The target was a putative Roadblock/LC7 domain-containing protein from Plasmodiidae.

Target sequence: MAGSSSEISESLNGWMNNNSSIVSYVLINADGIPLKYNEDVTYEHAVKQASLFSDLLTKTKKCVKELLPQENEFISNLRIRTKKETEYILCNHGDYSLITHQNCKDMQHKKKKIKT

Starting nanobody, numbered sequentially rather than by an antibody scheme: EVQLVESGGGVVQPGGSLRLSCAASGFNLGNELMYWYRQAAGIERELIASIFLGVLIHYVDSVKGRFTISRDNSENTMYLQMNSLRAEDTGLYYCAKSNDISGFPQPPAEEIDYWGQGTLVTVSS

Predicted structure:
């Protein structure tokens, strides 16, 4: 059985440790319930993000379907940039959604390879 | 140093199966945004499948139901099980890694940070 609760937490923490721009994450199931979030996020904040972004995602899917009715794939990657040089990225796919909050100050993609 | 090495390509008849492997080094594959792309002759590389956290898994429509992406964290290896292969599946298959969540699950190829060398899959009768 892949994707056990502890394995998901270890992978998210590992990903966050390898990506210093990431401030926080909230993983949500299909019902909008927060399943995992980093230690710095309170339960109340996780529930608030889950509720608000689930509602936003639902409305966004409706808008896209109306604007692009010939498109048959609804890939949900929603990016919101704030005036405080941060952003939320909402990835929805399958039974899960991942909300990330990250810093934009280094958002210019630095494609330089690590020197060998 | 990040390296990705694909293997498992070969020649197979329509309806057949192949399993591709992507061995990763220099990072923990299970903690990263990982993808399979393919490139047919005369066509740009196209995303076919993506995996993150073992549970955020995406397939393009042309392979959905026939291909399965998976990983084995103990071997630091990603897999692509390809069943019911068709002539249109012929091409060079690449594994790929991106550092940027904003493109997941279908980043354009220019947003990929690391590519493997590719493994050739030929589906012909």
């Amino acid at each position: 059985m892949a994707g056990s609760s502890s394995e998901i937490s270890e992978s998210l923490n590992g990903w966050m440790n390898n990506n210093s721009s990431i401030v926080s994450y909230v993983l949500i199931n299909a019902d909008g319930i927060p399943l995992k979030y980093n230690e710095d996020v309170t339960y109340e904040h996780a529930v608030k993000q889950a509720s608000l972004f689930s509602d936003l995602l639902t409305k966004t899917k409706k808008c896209v379907k109306e604007l692009l009715p010939q498109e048959n794939e609804f890939i949900s990657n929603l990016r919101i940039r704030t005036k405080k040089e941060t952003e939320y990225i909402l990835c929805n796919h399958g039974d899960y959604s991942l909300i990330t909050h990250q810093n934009c100050k280094d958002m210019q993609h630095k494609k330089k390879k690590i020197k060998t | 140093e990040v390296q990705l090495v694909e293997s498992g390509g070969g020649v197979v008849q329509p309806g057949g199966s192949l399993r591709l492997s992507c061995a990763a080094s220099g990072f923990n594959l299970g903690n990263e945004l990982m993808y399979w792309y393919r490139q047919a002759a005369g066509i740009e590389r196209e995303l076919i499948a993506s995996i993150f956290l073992g549970v955020l898994i995406h397939y393009v429509d042309s392979v959905k139901g026939r291909f399965t992406i998976s990983r084995d964290n103990s071997e630091n290896t990603m897999y692509l099980q390809m069943n019911s292969l068709r002539a249109e599946d012929t091409g060079l298959y690449y594994c790929a890694k991106s550092n940027d969540i904003s493109g997941f699950p279908q980043p354009p190829a220019e947003e990929i940070d690391y590519w493997g060398q590719g493994t050739l899959v030929t589906v012909s009768s």

All the structures and effects on binding described here were predicted by computer, and none was measured in a laboratory.

## Variant 1: position 56

Changing the binder's leucine 56 to arginine, in CDR2, was predicted to impair binding severely. Leu56 had rested against the target's Tyr96 and Leu98, whereas with arginine the nanobody could not be placed reliably. A charged group was probably a poor match for this nonpolar patch. The starting sequence remained the working design.

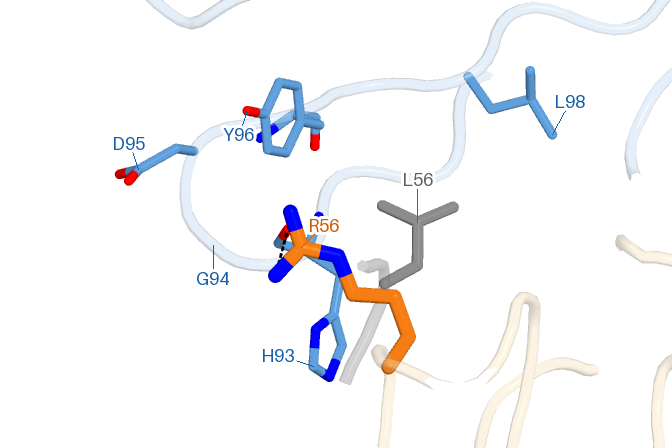
Leucine 56 to arginine near target His93, Tyr96 and Leu98, with the old side chain gray, the new one orange and target residues blue. Here and below, any dashes link polar atoms that lie close in one sampled model; a bond that most other predictions lack is treated as absent in the text.

## Variant 2: position 102

The CDR3 replacement of serine 102 to asparagine left predicted binding about the same and was not kept. Both residues made a backbone hydrogen bond to the target's Asn77. Asparagine traded serine's hydrogen bond to target Arg79 for one to Glu87, and also touched Ile89. Elsewhere, binder Asn73 gained a hydrogen bond to target Glu7, while binder Phe104 lost contact with target Cys91. The gains and losses may have cancelled.

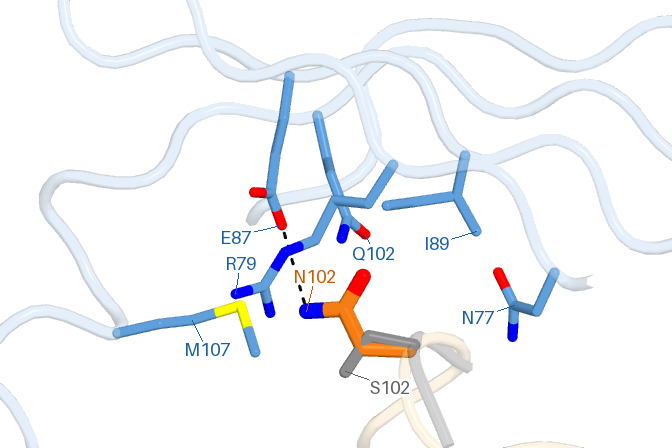
Serine 102 to asparagine, with target Asn77, Arg79, Glu87 and Ile89.

## Variant 3: position 31

A variant carrying asparagine 31 to histidine, in CDR1, ranked level with the working design and was set aside. Histidine lay against the target's Ser11 and Gly14 just as asparagine had, so one polar side chain stood in for another on the same stretch of helix.

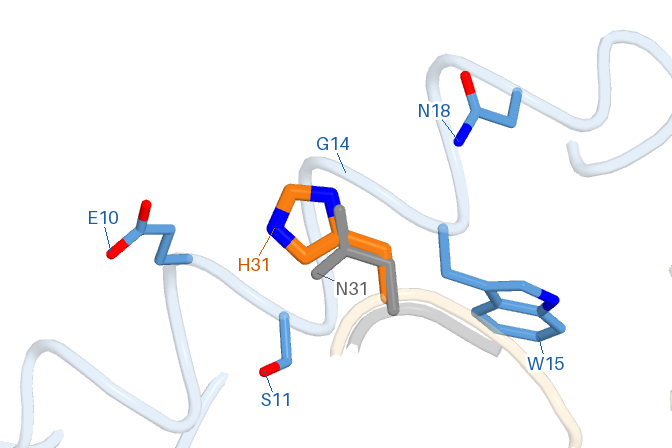
Asparagine 31 to histidine, with target Glu10, Ser11 and Gly14.

## Variant 4: position 100

Changing aspartate 100 to threonine in CDR3 made little difference to expected affinity. Aspartate had no consistent partner on the target, and threonine only grazed the target's Gln102 and Met107, apparently too lightly to matter. The working design retained aspartate.

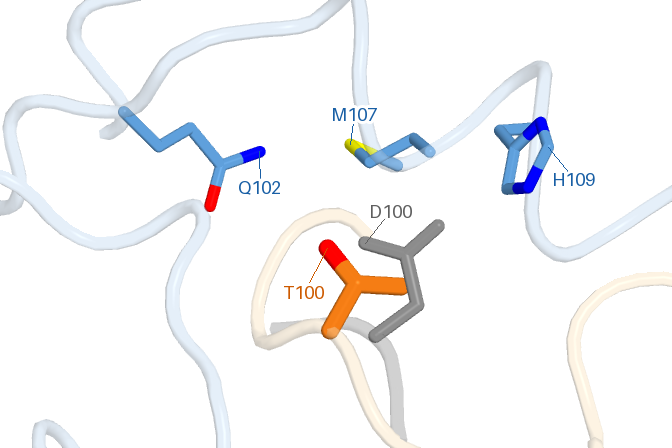
Aspartate 100 to threonine, with target Gln102, Met107 and His109.

## Variant 5: position 32

The CDR1 replacement of glutamate 32 to threonine was predicted to improve binding, and this variant became the working design. Glutamate's hydrogen bond to the target's Asn18 disappeared, and threonine made no lasting contact of its own. However, hydrogen bonds formed from binder Arg71 to target Ser11 and from binder Asn73 to target Glu7. The shorter, uncharged side chain may have let the nanobody settle better against that helix, a benefit arising away from the replacement itself.

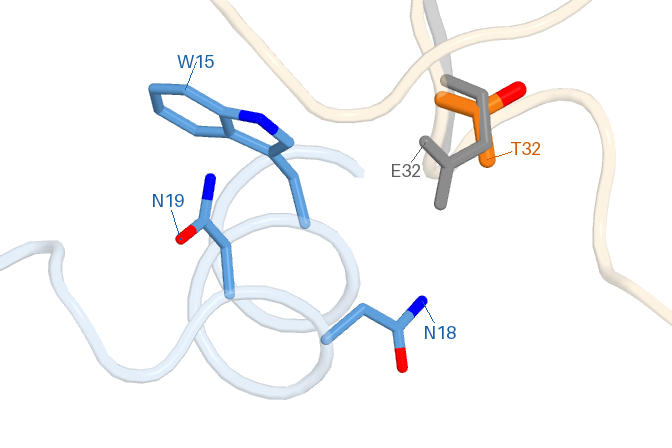
Glutamate 32 to threonine, with target Trp15, Asn18 and Asn19.

## Variant 6: positions 31, 33 and 108

Together, asparagine 31 to histidine and leucine 33 to methionine in CDR1, with proline 108 to serine in CDR3, were expected to enhance affinity. All three entered the working design.

Asn31 had by now touched only the target's Gly14, and His31 added contact with Glu10, including a hydrogen bond. The flexible, nonpolar Met33 settled against target Trp15, which leucine had only brushed. Position 108 had no stable contact before or after. Binder Val55 also reached target Ile8, although the bond from binder Asn73 to target Glu7 was lost. No single replacement could take the credit, and histidine alone had been neutral in the starting design.

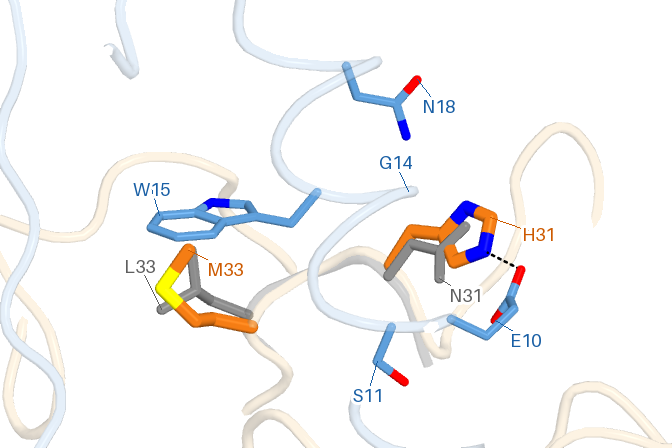
Asparagine 31 to histidine and leucine 33 to methionine, with target Glu10, Gly14 and Trp15.

## Variant 7: positions 31, 33 and 106

With histidine 31 to phenylalanine, methionine 33 to phenylalanine and glutamine 106 to phenylalanine, predicted binding was weaker, and the variant was dropped. Phe31 lay against the target's Glu10, Ser11 and Gly14, but its ring could not supply histidine's hydrogen bond. Phe33 still met target Trp15, and Phe106 in CDR3 sat more fully against target Ser76 than glutamine had. Binder Asn73 regained its bond to target Glu7, while binder Val55 lost target Ile8. The missing bond to Glu10 was a plausible cause, though the replacements were not tested separately.

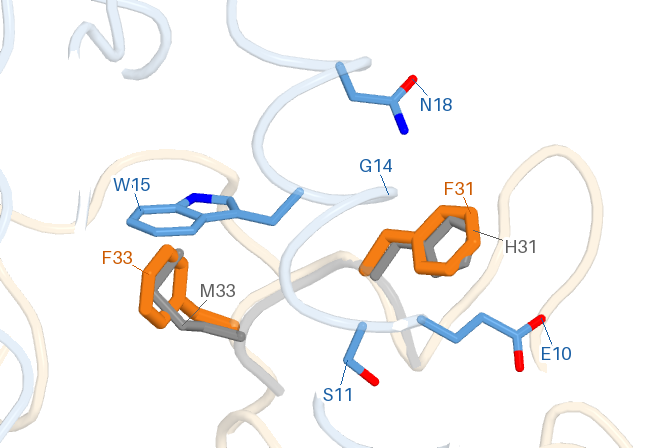
Histidine 31 and methionine 33 each to phenylalanine, with target Glu10, Ser11, Gly14 and Trp15.

## Variant 8: position 58

Changing histidine 58 to arginine in CDR2 ranked about the same and was not adopted. Histidine had leaned on the target's His93, while arginine made only glancing contact with that residue and target Glu73. This suggested that the contact at position 58 contributed little.

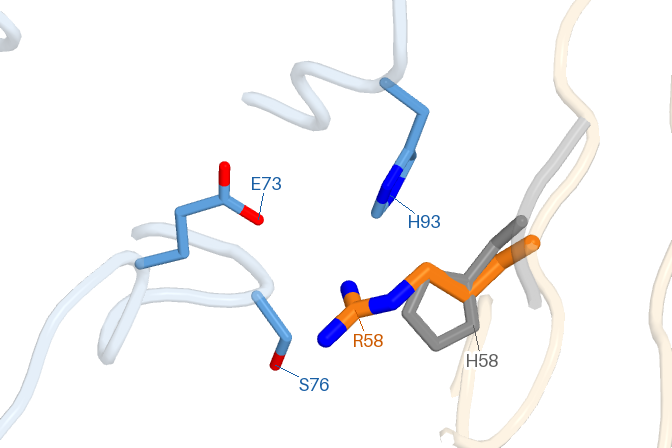
Histidine 58 to arginine, with target Glu73, Ser76 and His93.

## Variant 9: positions 55, 56 and 105

The combination of valine 55 to isoleucine, leucine 56 to lysine and proline 105 to leucine ranked far worse. In the working design, CDR2 residues Val55 and Leu56 together covered the target's Ile8, Tyr96 and Leu98, and Pro105 in CDR3 touched target Ser76. The variant gave no dependable arrangement from which to read new contacts. Lysine echoed the positive charge of variant 1, making it a reasonable suspect, but either of the other replacements could have contributed.

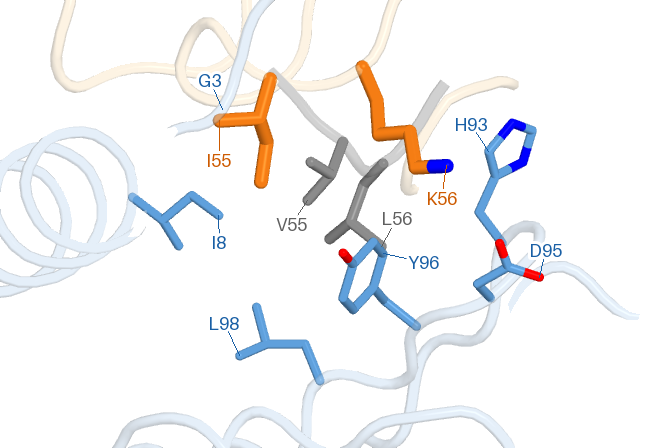
Valine 55 to isoleucine and leucine 56 to lysine, with target Ile8, Tyr96 and Leu98.

## Variant 10: position 98

After the CDR3 replacement of serine 98 to glycine, predicted binding was stronger, and glycine joined the working design. Neither residue held a contact with the target, but their neighbours changed partners. Binder Asp100 gained a hydrogen bond to target Gln102 and contact with Lys105, and binder Ser102 reached target Ile89. In exchange, binder Met33 left target Trp15, and binder Asn99 lost its backbone hydrogen bonds to target Trp15 and Asn19. Glycine permits backbone angles that other residues resist, so it may have allowed the loop a better-fitting shape.

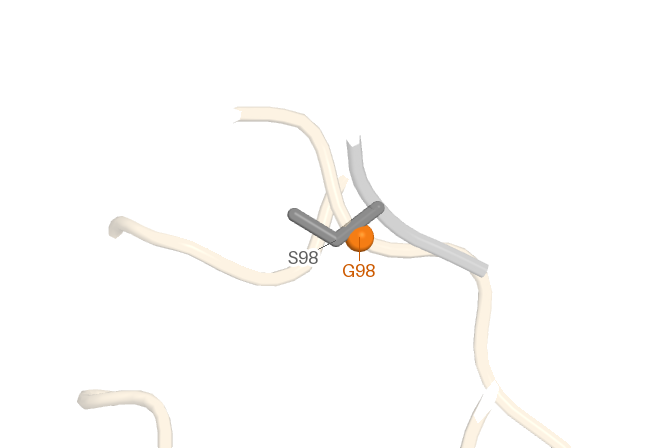
Serine 98 to glycine, with no target residue near enough to be drawn.

## Variant 11: positions 56, 102 and 105

Introducing leucine 56 to glutamate, serine 102 to glutamate and proline 105 to aspartate was expected to reduce affinity sharply, so none was kept. Glu56 lost the target's Leu98 and scarcely reached Tyr96. Glu102 formed a salt bridge with target Arg79 but gave up the backbone bond to Asn77 and the contact with Ile89. Asp105 kept target Ser76 but lost His93.

The nanobody also shifted, gaining contacts with target Ser11 and His93 through other residues while losing several, including the salt bridge from binder Lys64 to target Glu73. The new ion pair apparently could not offset the disruption, though the blame could not be assigned to one replacement.

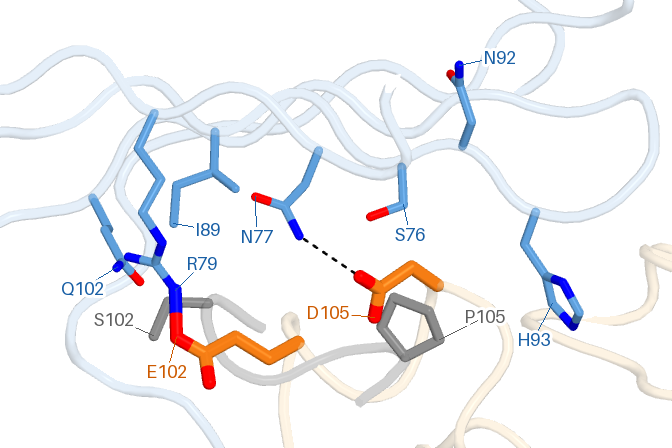
Serine 102 to glutamate and proline 105 to aspartate, with target Ser76, Asn77, Arg79 and His93.

## Variant 12: position 104

Changing phenylalanine 104 to proline in CDR3 was predicted to impair binding greatly. Phe104 had lain against the target's Cys91 and His93 and made a backbone hydrogen bond to Asn77. In a shifted complex, proline instead met target Trp15, Ile89, Cys91 and Thr100, while binder Lys64 lost its salt bridge and binder Asp100 lost target Gln102 and Lys105. Proline has neither an aromatic ring nor a backbone NH, and it constrains the chain, any of which might have displaced the loop. Phenylalanine stayed.

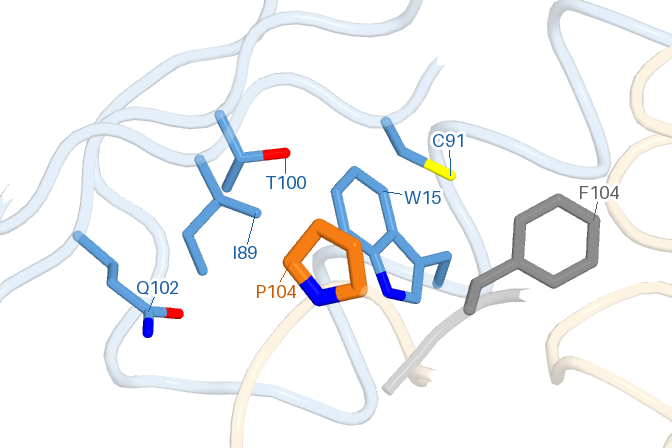
Phenylalanine 104 to proline, with the old binder overlaid on the new pose beside target Trp15, Ile89, Cys91 and Thr100.

## Variant 13: positions 31, 55 and 99

A variant combining histidine 31 to phenylalanine, valine 55 to alanine and asparagine 99 to aspartate ranked much worse and was discarded. Phe31 touched the target's Ser11 and Gly14 but lost Glu10. The smaller Ala55 kept target Tyr96 without reaching Ile8. At position 99, the backbone hydrogen bond moved from target Lys105 to Asn19, and binder Lys64 and Asp100 lost the same partners as in variant 12. With changes in every CDR loop, the cause could not be isolated.

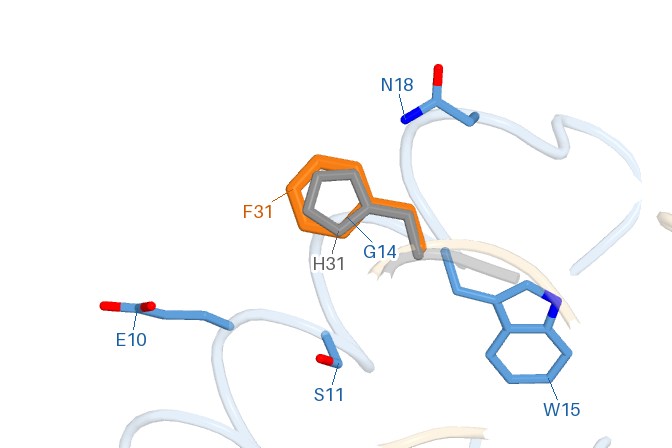
Histidine 31 to phenylalanine, with target Glu10, Ser11 and Gly14.

## Variant 14: position 110

The CDR3 replacement of glutamate 110 to histidine left expected affinity essentially unchanged and was not carried forward. Neither side chain engaged the target consistently, which probably explained the tolerance. Binder Phe104 lost its contact with target Cys91 at no evident cost.

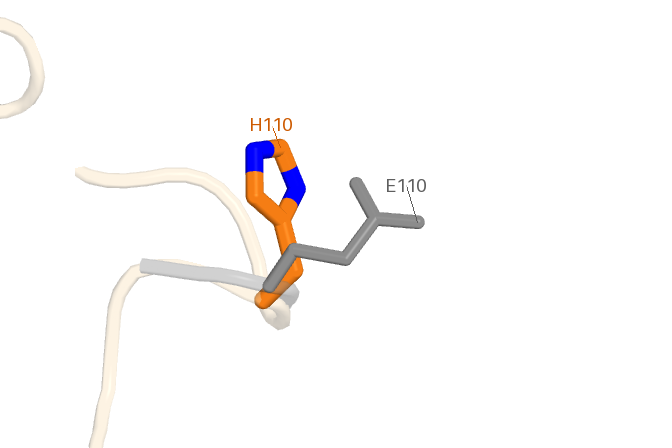
Glutamate 110 to histidine, with no target residue close enough to appear.

## Variant 15: position 31

With histidine 31 to leucine, predicted binding was far weaker, so histidine remained. Leucine lay against the target's Ser11 and Gly14 but could not hydrogen bond to Glu10. Binder Gly30 also lost its backbone bond to target Ser11, binder Phe104 lost target His93, and binder Asp61 came near the like-charged target Glu73. Since asparagine had been tolerated and both phenylalanine-containing variants had ranked worse, this position seemed to favor a polar side chain.

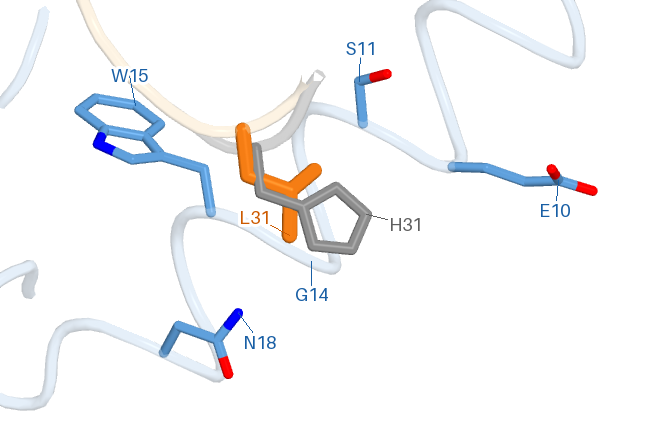
Histidine 31 to leucine, with target Glu10, Ser11 and Gly14.

## Variant 16: position 105

Changing proline 105 to tryptophan was expected to reduce affinity substantially. Proline had fitted against the target's Ser76 and His93, whereas tryptophan kept only His93 and the nanobody moved. Losses spread along CDR3: Asp100 left target Lys105, Ile101 left target Ile89, and Ser102 lost its backbone bond to target Asn77. The bulky ring, or the loss of proline's rigidity, probably unseated the loop. The working design kept proline.

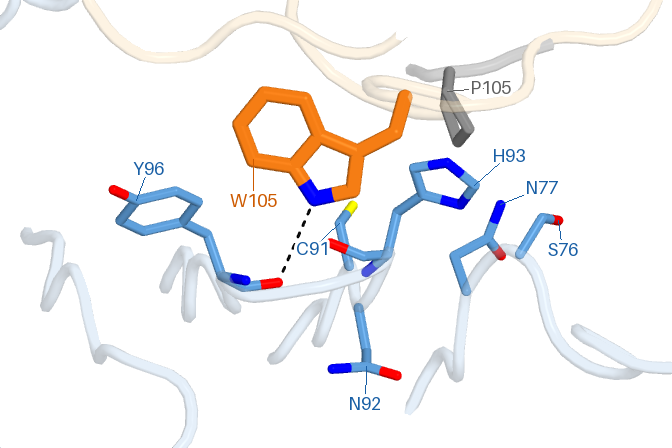
Proline 105 to tryptophan, with target Ser76, Asn77 and His93.

## Variant 17: position 55

The CDR2 replacement of valine 55 to glycine ranked far worse and was rejected. Valine had touched the target's Ile8 and Tyr96, and without it no trustworthy complex emerged. Glycine probably removed useful nonpolar contact and may also have loosened the loop.

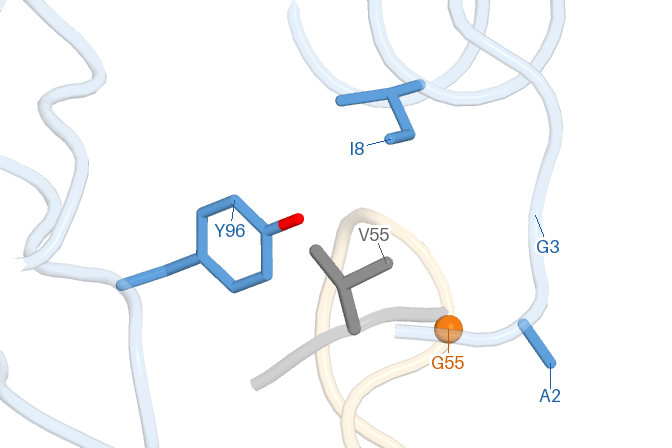
Valine 55 to glycine, with target Ile8 and Tyr96.

## The resulting design and what the target favored

The best design overall was variant 10, whose predicted binding was far stronger than that of the starting nanobody and whose interface was modelled with confidence. It carried asparagine 31 to histidine, glutamate 32 to threonine, leucine 33 to methionine, serine 98 to glycine and proline 108 to serine.

Final sequence: EVQLVESGGGVVQPGGSLRLSCAASGFNLGHTMMYWYRQAAGIERELIASIFLGVLIHYVDSVKGRFTISRDNSENTMYLQMNSLRAEDTGLYYCAKGNDISGFPQPSAEEIDYWGQGTLVTVSS

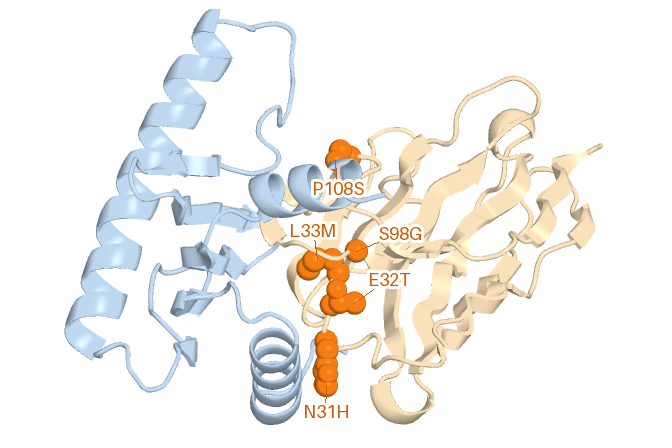
The whole final complex, with the target pale blue, the binder pale orange and side chains that differ from the start as orange spheres.

The predictions favored a nonpolar core, with binder Phe52, Leu53, Val55 and Leu56 covering the target's Ile8, Leu12, Trp15, Tyr96 and Leu98. In CDR3, Ile101 extended that core to target Ile89 and Cys91, aromatic Phe104 and compact Pro105 met target His93, and the backbones of Ser102 and Phe104 bonded to target Asn77. Positions 52, 53 and 101 were never varied, so their importance was inferred from contacts alone.

Around this core, the predictions favored a hydrogen-bonding side chain at binder position 31 facing target Glu10, threonine over glutamate at 32, glycine at 98 and a small, neutral polar residue at 102. They argued against charge at 56, truncation at 55, purely nonpolar side chains at 31, proline at 104 and a bulky residue at 105.